Designing a minibinder against prefoldin subunit 4

The target is prefoldin subunit 4, with this sequence: MAATMKKAAAEDVNVTFEDQQKINKFARNTSRITELKEEIEVKKKQLQNLEDACDDIMLADDDCLMIPYQIGDVFISHSQEETQEMLEEAKKNLQEEIDALESRVESIQRVLADLKVQLYAKFGSNINLEADES

The starting binder has this sequence: GNDDDEINALRQAFALLLIAALMGMTEEQFEAIFRKFIKIFDNAAARELAEKYEKKIKEMFEERRRRRERRRRRRRRFSIRR

Structure prediction before any mutation:
């Protein structure tokens, strides 16, 4: 992703320190929103895995499975009901994390839109702020 | 039957492993526990369930590595260019 000043127009266009700070802020926030969107997608996959696990637990649908199992050196002491509660709590927490991240993405989108307006107003076609990047 | 009870116990065990992986279990810890689980059970349904959760959990660890690598690259070089 790159933002560039066109050379032909640079003869009459001065880039101030304040302008450079806005360009840098645009760059930082674009990177941040990309990272947040990636994190959201990862968490949505994790949420799907938890939903799949809930479905699997429902296949064990009666009380014949209350007995703790020893798994190697690991002792499982959770009942099926406790496991279901842990899954639901994990899903709830993960959904809250997703919601917070999506809210932050929206906030950053507003900052980027405002910076876009300011930079295009000053530089016009001499600046490219589009997210066509590698 | 006893096989049904074993499969249902495995469903709980793998759900708990999935939760543990989400909450910070390392890949090394996962591998050690998972290997013990698969030694205990010797039937097709148990193996299928084990493969399902192994795939899910290993993908979680792999995605953590990919995301860490992508952040390292962006921190190093990646900024907006015009």
């Amino acid at each position: 992703m790159a933002a560039t000043m066109k050379k032909a127009a640079a003869e009459d266009v001065n880039v101030t320190f304040e302008d450079q700070q806005k360009i840098n802020k645009f760059a930082r926030n674009t990177s941040r929103i990309t990272e947040l969107k990636e994190e959201i997608e990862v968490k949505k996959k994790q949420l799907q895995n938890l939903e799949d696990a809930c479905d699997d637990i429902m296949l064990a649908d009666d009380d014949c499975l209350m007995i703790p199992y020893q798994i190697g050196d690991v002792f499982i002491s959770h009942s099926q009901e406790e496991t279901q509660e842990m899954l639901e709590e994990a899903k709830k927490n993960l959904q809250e994390e997703i919601d917070a991240l999506e809210s932050r993405v929206e906030s950053i989108q507003r900052v980027l839109a405002d910076l876009k307006v300011q930079l295009y107003a000053k530089f016009g076609s001499n600046i490219n702020l589009e997210a066509d990047e590698s | 039957g006893n096989d049904d009870d074993e499969i249902n116990a495995l469903r709980q065990a793998f759900a708990l492993l999935l939760i543990a992986a989400l909450m910070g279990m390392t890949e090394e810890q996962f591998e050690a526990i998972f290997r013990k689980f698969i030694k205990i059970f010797d039937n097709a349904a148990a193996r299928e369930l084990a493969e399902k959760y192994e795939k899910k959990i290993k993908e979680m660890f792999e995605e953590r590595r990919r995301r860490r690598e992508r952040r390292r690259r962006r921190r190093r070089r990646f900024s907006i260019r015009r």

All structures and effects here are computed rather than measured, with each effect resting on how a structure prediction rates the interface.

What does Gln12Ile do in the binder's first helix, where the glutamine lies against target Ile57 and Gln80 and hydrogen bonds to Thr83 and the Gln80 backbone? The substitution is predicted to be beneficial and is carried forward. The binder shifts, and isoleucine touches the same target residues without the hydrogen bonds. A nonpolar side chain probably suits the surface around target Ile57 better than an amide does.

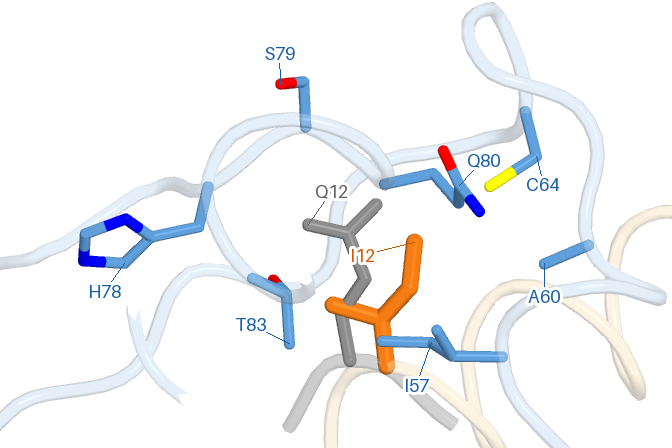
Gln12Ile, with the old side chain in gray, the new one in orange, and target residues including Ile57, Gln80 and Thr83 in blue. Each close-up shows one of several predicted models, with close polar atoms joined by dashes; the discussion ignores those that don't recur across predictions.

How does Leu16Phe fare one helical turn along, where the leucine meets target His78, Thr83 and Met86? Predicted binding is weaker than for the best design so far, so leucine stays. The ring keeps target His78 and Met86 and reaches Ile76, but loses Thr83. It may be too bulky or rigid to settle as leucine does.

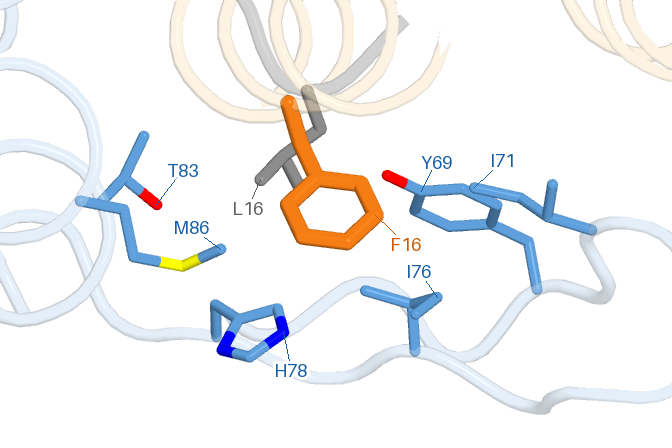
Leu16Phe among target Ile76, His78, Thr83 and Met86.

What follows from Ile80Leu in the binder's C-terminal tail, where the isoleucine contacts target Met5, Val15, Ile23 and Phe123? It is predicted to be neutral and is not kept. Leucine finds no lasting partner, which suggests that these tail contacts contribute little.

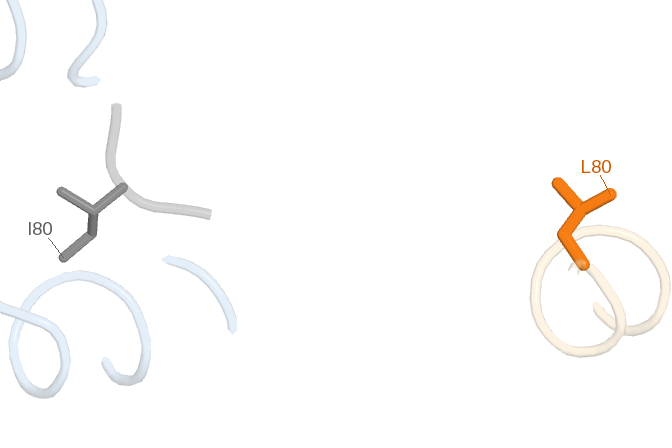
Ile80Leu, with the old binder laid onto the new pose and no target residue near enough to draw.

What happens with Ala9Gln/Leu16Gln/Arg35Lys? In the binder's first helix, Ala9 touches target Leu65 and Ile67, and Leu16 touches target His78, Thr83 and Met86; Arg35, in its second helix, has no steady partner. Predicted binding is about the same, and the set is dropped. Binder Gln9 meets target Tyr69, while binder Lys35 remains free. The glutamine at 16 keeps leucine's neighbors and adds a hydrogen bond to target Thr83, so shape may matter more than polarity there.

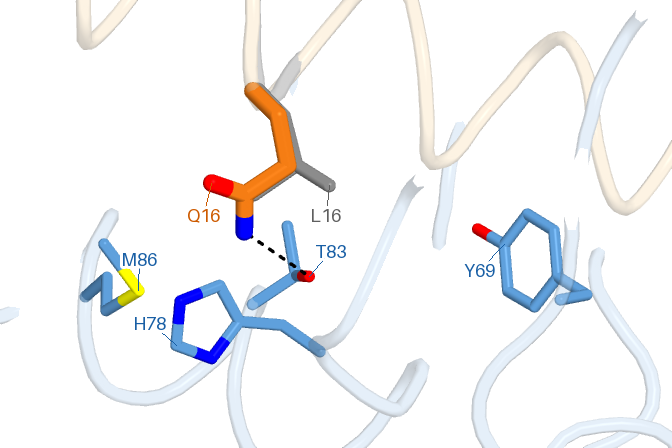
Leu16Gln beside target Tyr69, His78, Thr83 and Met86.

How does the complex respond to Asn8Phe, at a first-helix position resting on target Ala60? The substitution is predicted to destabilize it greatly and is discarded. Phenylalanine touches target Cys64 and Gln80 as well as Ala60, but contacts change elsewhere, and binder Tyr53 stops packing against target Asp56. Making room for the ring may disturb the seating of the other helices.

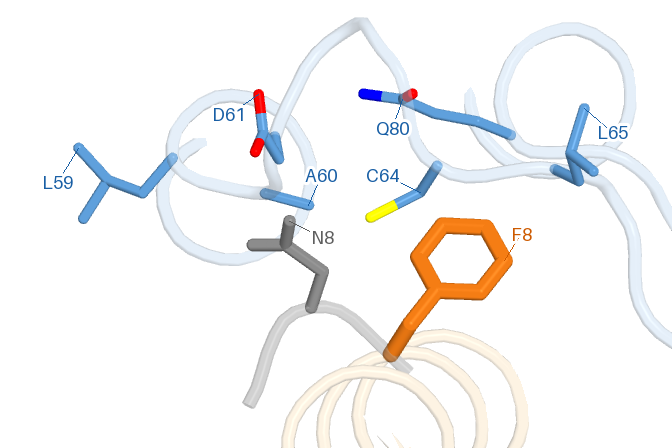
Asn8Phe near target Ala60, Asp61, Cys64 and Gln80.

What comes of Arg76Asp/Phe78Asn/Arg81His in the tail? Binder Arg76 touches target Met1, the phenylalanine touches target Ala2, Ala3 and Ala27, and binder Arg81 touches target Lys6. The combination is predicted to be harmless, but is not adopted. The pose moves and none of the new residues holds on to the target, again suggesting that the tail adds little in this design.

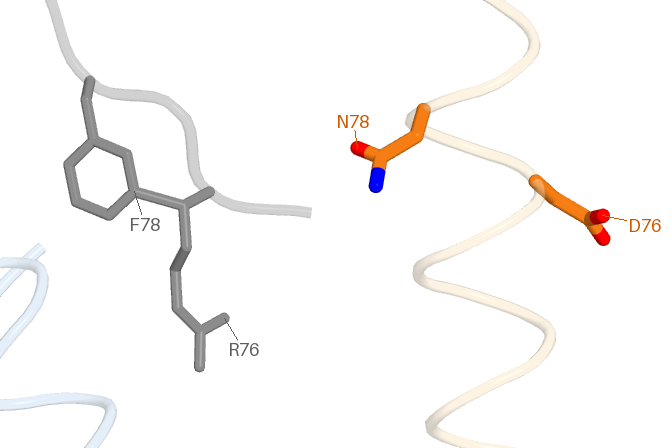
Phe78Asn and Arg76Asp, with the old binder overlaid on the new pose and no target residue in range.

What is the effect of Arg67Leu/Arg81Ser/Arg82Asn? Arg67, in the binder's third helix, forms a salt bridge with target Glu39; in its tail, Arg81 meets target Lys6 and Arg82 grazes target Ala8, Ala9 and Val15. Predicted binding hardly changes, and the best design so far stands. In a shifted pose, the leucine lies against target Glu38, Glu39 and Val42, while both new tail residues are unengaged. Nonpolar packing may make up for the lost salt bridge.

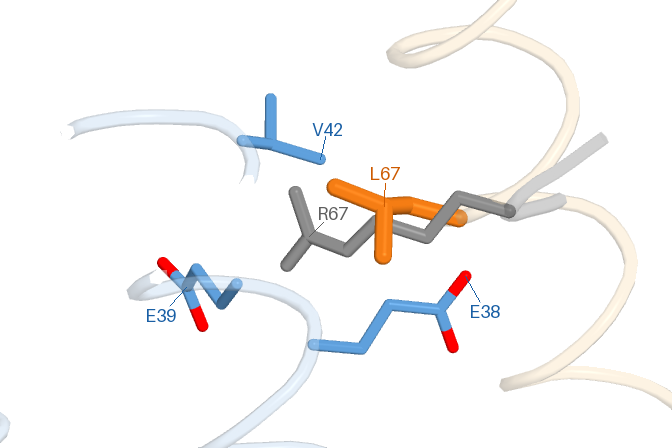
Arg67Leu facing target Glu38, Glu39 and Val42.

What about Arg77Lys, at a tail position that only brushes target Ala2 and Ala3? This is predicted to be neutral and is left aside. Lysine makes no persistent contact, but it preserves the charge, and there is probably little to lose.

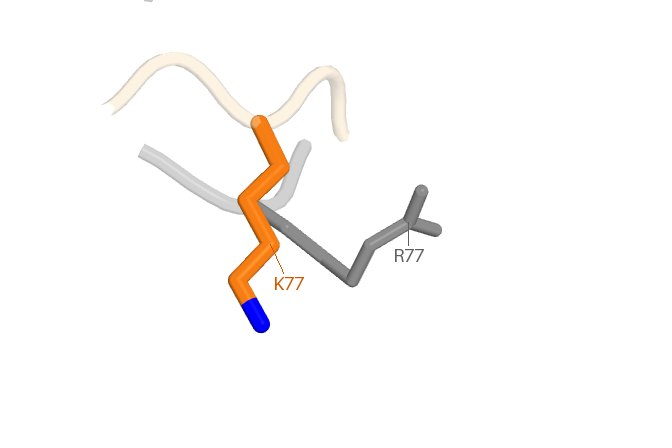
Arg77Lys, with no target residue close enough to show.

How does Ile33Leu/Lys36Glu/Arg74Tyr compare? In the binder's second helix, Ile33 grazes target Tyr69 and Lys36 has no steady partner; Arg74, just past its third helix, forms a salt bridge with target Glu38. Predicted binding is stronger, and this becomes the best design so far. The leucine brushes target Val74, and the glutamate rests on that valine despite the like charge of target Asp73 nearby. Tyrosine gives up the salt bridge to lie against target Ser31 and Thr34. Its broad ring may cover these small side chains well, but this trial cannot assign credit to any one substitution.

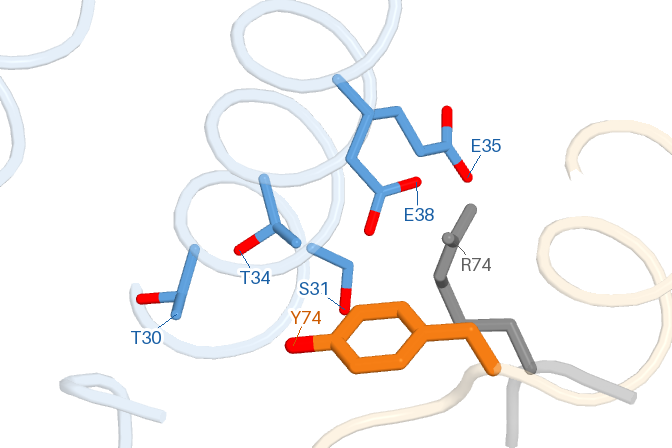
Arg74Tyr alongside target Ser31, Thr34, Glu35 and Glu38.

What does Ala13Val/Lys52Arg/Arg64Asn bring? Binder Ala13, in the first helix, sits against target Ile76; in the binder's third helix, Lys52 pairs with target Asp56 and Arg64 lacks a regular partner. The set is predicted to be harmful and is rejected. The new arginine keeps the salt bridge and the asparagine stays free, but valine loses target Ile76, and binder Asn8 loses its hydrogen bond to the backbone of target Asp61. The first helix may be displaced, though the cause is not isolated here.

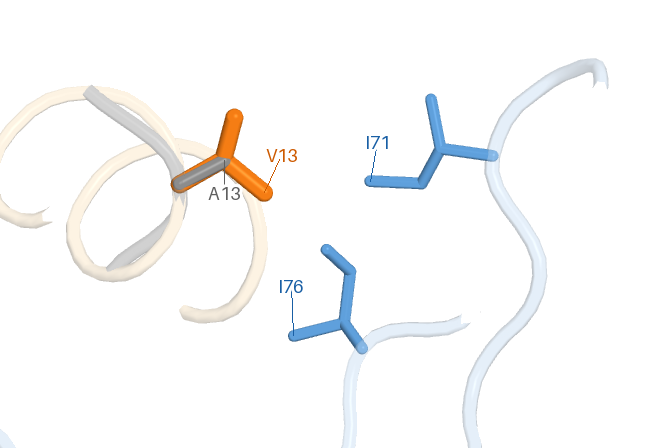
Ala13Val with target Ile71 and Ile76.

What happens with Arg81Leu, now that this tail residue shares a backbone hydrogen bond with target Asn126? Predicted binding is essentially unchanged, so arginine remains. Leucine has no stable contact, and binder Ile80 lets go of target Phe123 and Ile127. The tip of the tail appears dispensable.

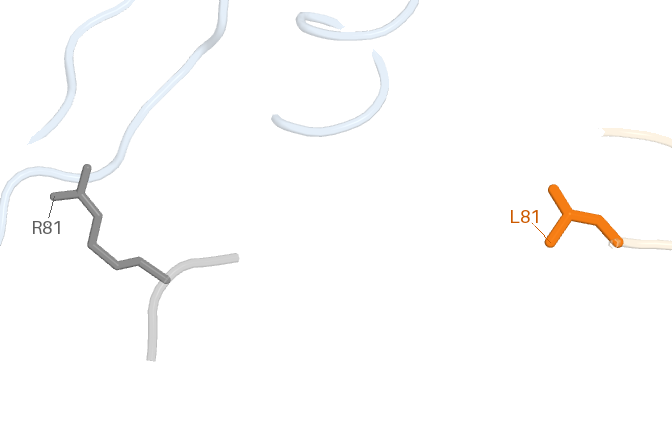
Arg81Leu, with the old binder placed on the new pose and no target residue within drawing distance.

What does Ala13Val do alone, replacing the methyl group that touches target Ile76? It is predicted to be strongly deleterious, and alanine is retained. Valine again has no steady contact, and binder Asn8 again parts from target Asp61. The likely explanation is that the helix approaches the target's strand too closely for a branched side chain. This substitution could therefore account for the loss when it comes with Lys52Arg/Arg64Asn.

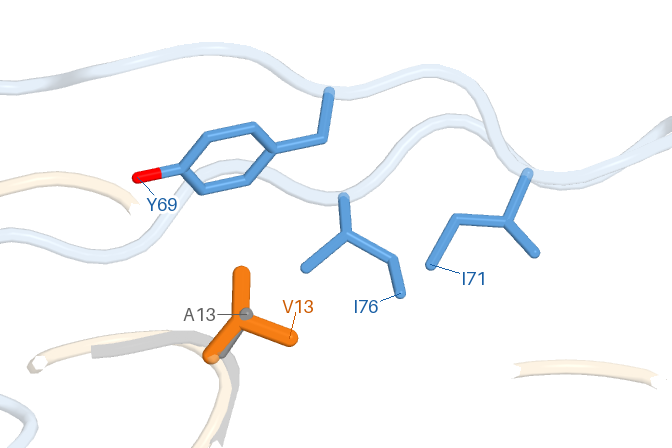
Ala13Val next to target Tyr69, Ile71 and Ile76.

How does Asp5Leu fare near the start of the first helix, where the aspartate only skims target Cys64 and Leu65? It is predicted to be neutral and is not taken up. Leucine touches target Asp63, a charged loop residue that probably offers little reward for a hydrophobic group.

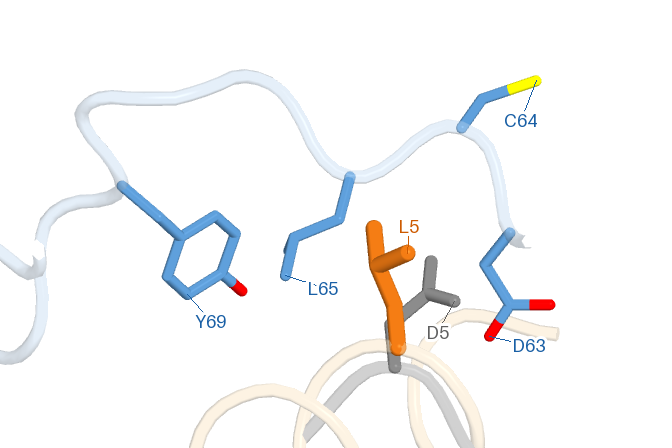
Asp5Leu near target Asp63, Cys64, Leu65 and Tyr69.

What results from Ile12Glu/Ala15Lys/Ile80Ala? Binder Ile12 contacts target Ile57, Ile76 and Gln80, and binder Ala15 also meets target Ile57. The tail isoleucine lies among target Val15, Ile23, Phe123, Asn126 and Ile127. Predicted binding is far weaker, and the set is discarded. The binder cannot be placed reliably, so its new contacts are unknown. Burying charges beside target Ile57 is a plausible cause, although the substitutions are not tested separately.

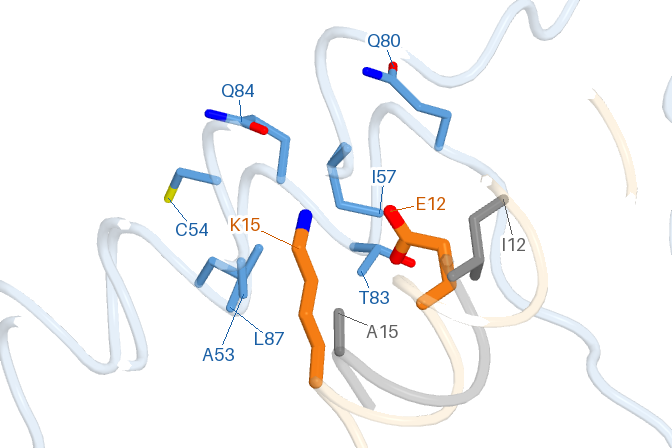
Ile12Glu and Ala15Lys laid onto the earlier design's pose, with target Ile57, Gln80, Thr83 and Leu87.

And Leu49Lys/Glu63Arg/Phe78Leu? In the binder's third helix, Leu49 grazes target Asp56, while Glu63 touches target Val42 and forms a salt bridge with target Lys45. The tail phenylalanine now rests on target Phe26, Ala27, Thr30 and Leu129. Together the substitutions are predicted to destabilize the complex severely, and none is kept. The lysine pairs with target Asp56, and the new leucine retains most of the ring's partners while adding backbone hydrogen bonds to target Ala2 and Thr4. The arginine, however, puts a positive charge beside target Lys45. That repulsion may outweigh the gains, though its share is uncertain.

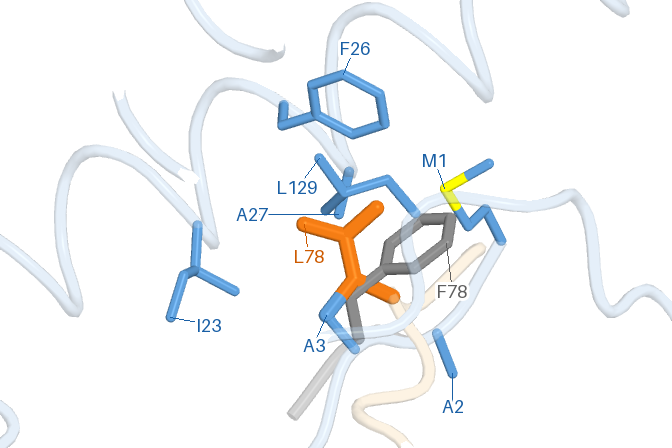
Phe78Leu among target Ala2, Ala3, Phe26, Ala27 and Leu129.

What does Leu33Ile show, restoring the original second-helix residue where leucine lightly touches target Val74? The reversal is predicted to be harmless, and leucine stays. Isoleucine makes the same glancing contact. The earlier gain from Ile33Leu/Lys36Glu/Arg74Tyr thus probably comes from Lys36Glu, Arg74Tyr or both.

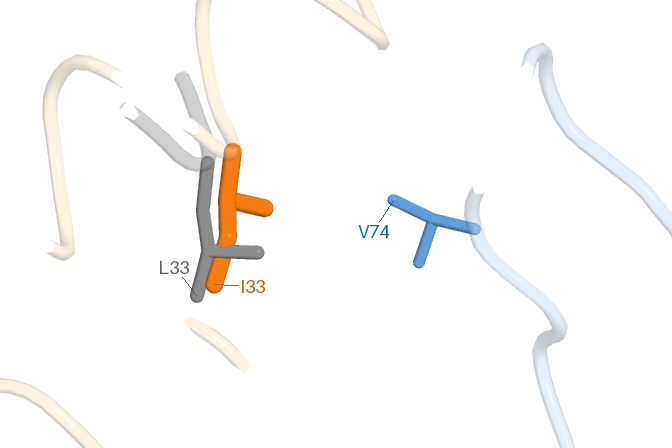
Leu33Ile beside target Val74.

How does Leu18Asp/Lys52Gly/Phe78Leu turn out? Binder Leu18, in the first helix, lies against target Asn49 and Leu50, the lysine pairs with target Asp56, and the phenylalanine meets target Phe26, Ala27, Thr30 and Leu129. The combination is predicted to be very harmful and is dropped. No dependable pose emerges to explain why. Aspartate would bring charge to a nonpolar contact, and glycine would remove a salt bridge and could loosen the helix, but any of the substitutions may contribute.

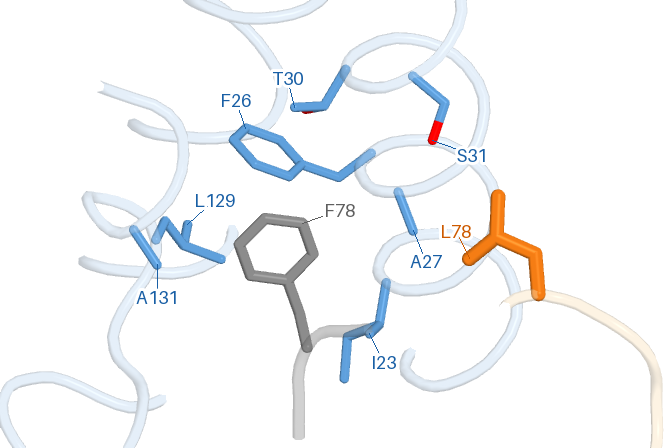
Phe78Leu, with the variant overlaid on the earlier design's pose near target Phe26, Ala27, Thr30 and Leu129.

What does Arg11Tyr do in the first helix, where the arginine runs along target Leu59 and Ala60? Predicted binding is much weaker, and arginine is kept. The variant's placement is too uncertain to give contacts. Perhaps a stiff ring cannot follow the path of the flexible arginine, or the positive charge matters near target Asp56.

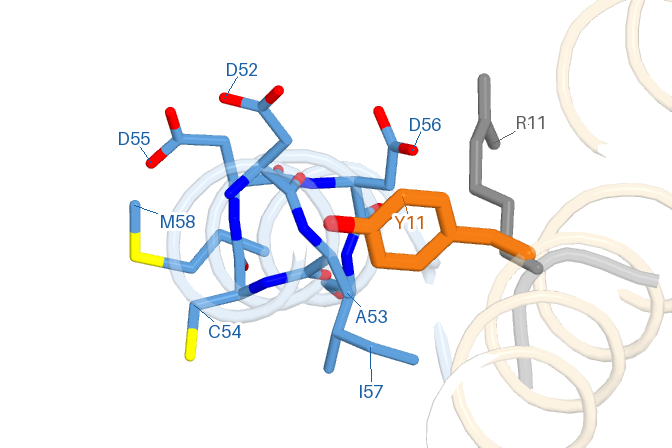
Arg11Tyr set on the earlier design's pose, with target Asp55, Asp56, Ile57 and Met58.

The best design overall carries Gln12Ile/Ile33Leu/Lys36Glu/Arg74Tyr, with a confidently modelled interface and stronger predicted binding than the start: GNDDDEINALRIAFALLLIAALMGMTEEQFEALFREFIKIFDNAAARELAEKYEKKIKEMFEERRRRRERRRRYRRRFSIRR

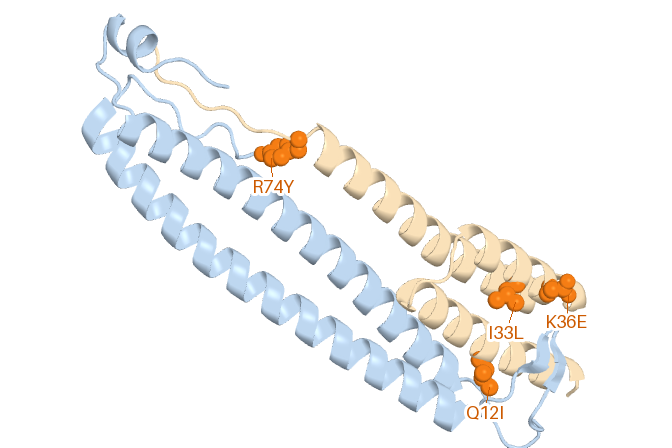
The final complex, with the target in pale blue, the binder in pale orange, and side chains that differ from the start as orange spheres.

The predictions favor a closely fitted, largely nonpolar face on the binder's first helix. That means isoleucine at 12 against target Ile57 and Ile76, a small alanine at 13, and leucine at 16, where glutamine also seems tolerated. Binder Ala15, Leu18, Ile19 and Leu22 extend this face over target Leu50, Ile57, Met86 and Leu87, with binder Asn8 and Arg11 at its edge.

Along the third helix, the favored design matches charges: binder Lys52 and Lys56 with target Asp56 and Asp52, binder Glu63 with target Lys45, and binder Arg70 with target Glu38. Binder Glu36 and Tyr74 are favored when introduced together, while position 67 and the tip of the tail appear permissive. The predictions argue against the aromatic rings tried at binder positions 8, 11 and 16 and against valine at 13. Less certainly, because the evidence comes from combined substitutions, they also disfavor charges at 12, 15 and 18, glycine at 52, and a positive residue facing target Lys45.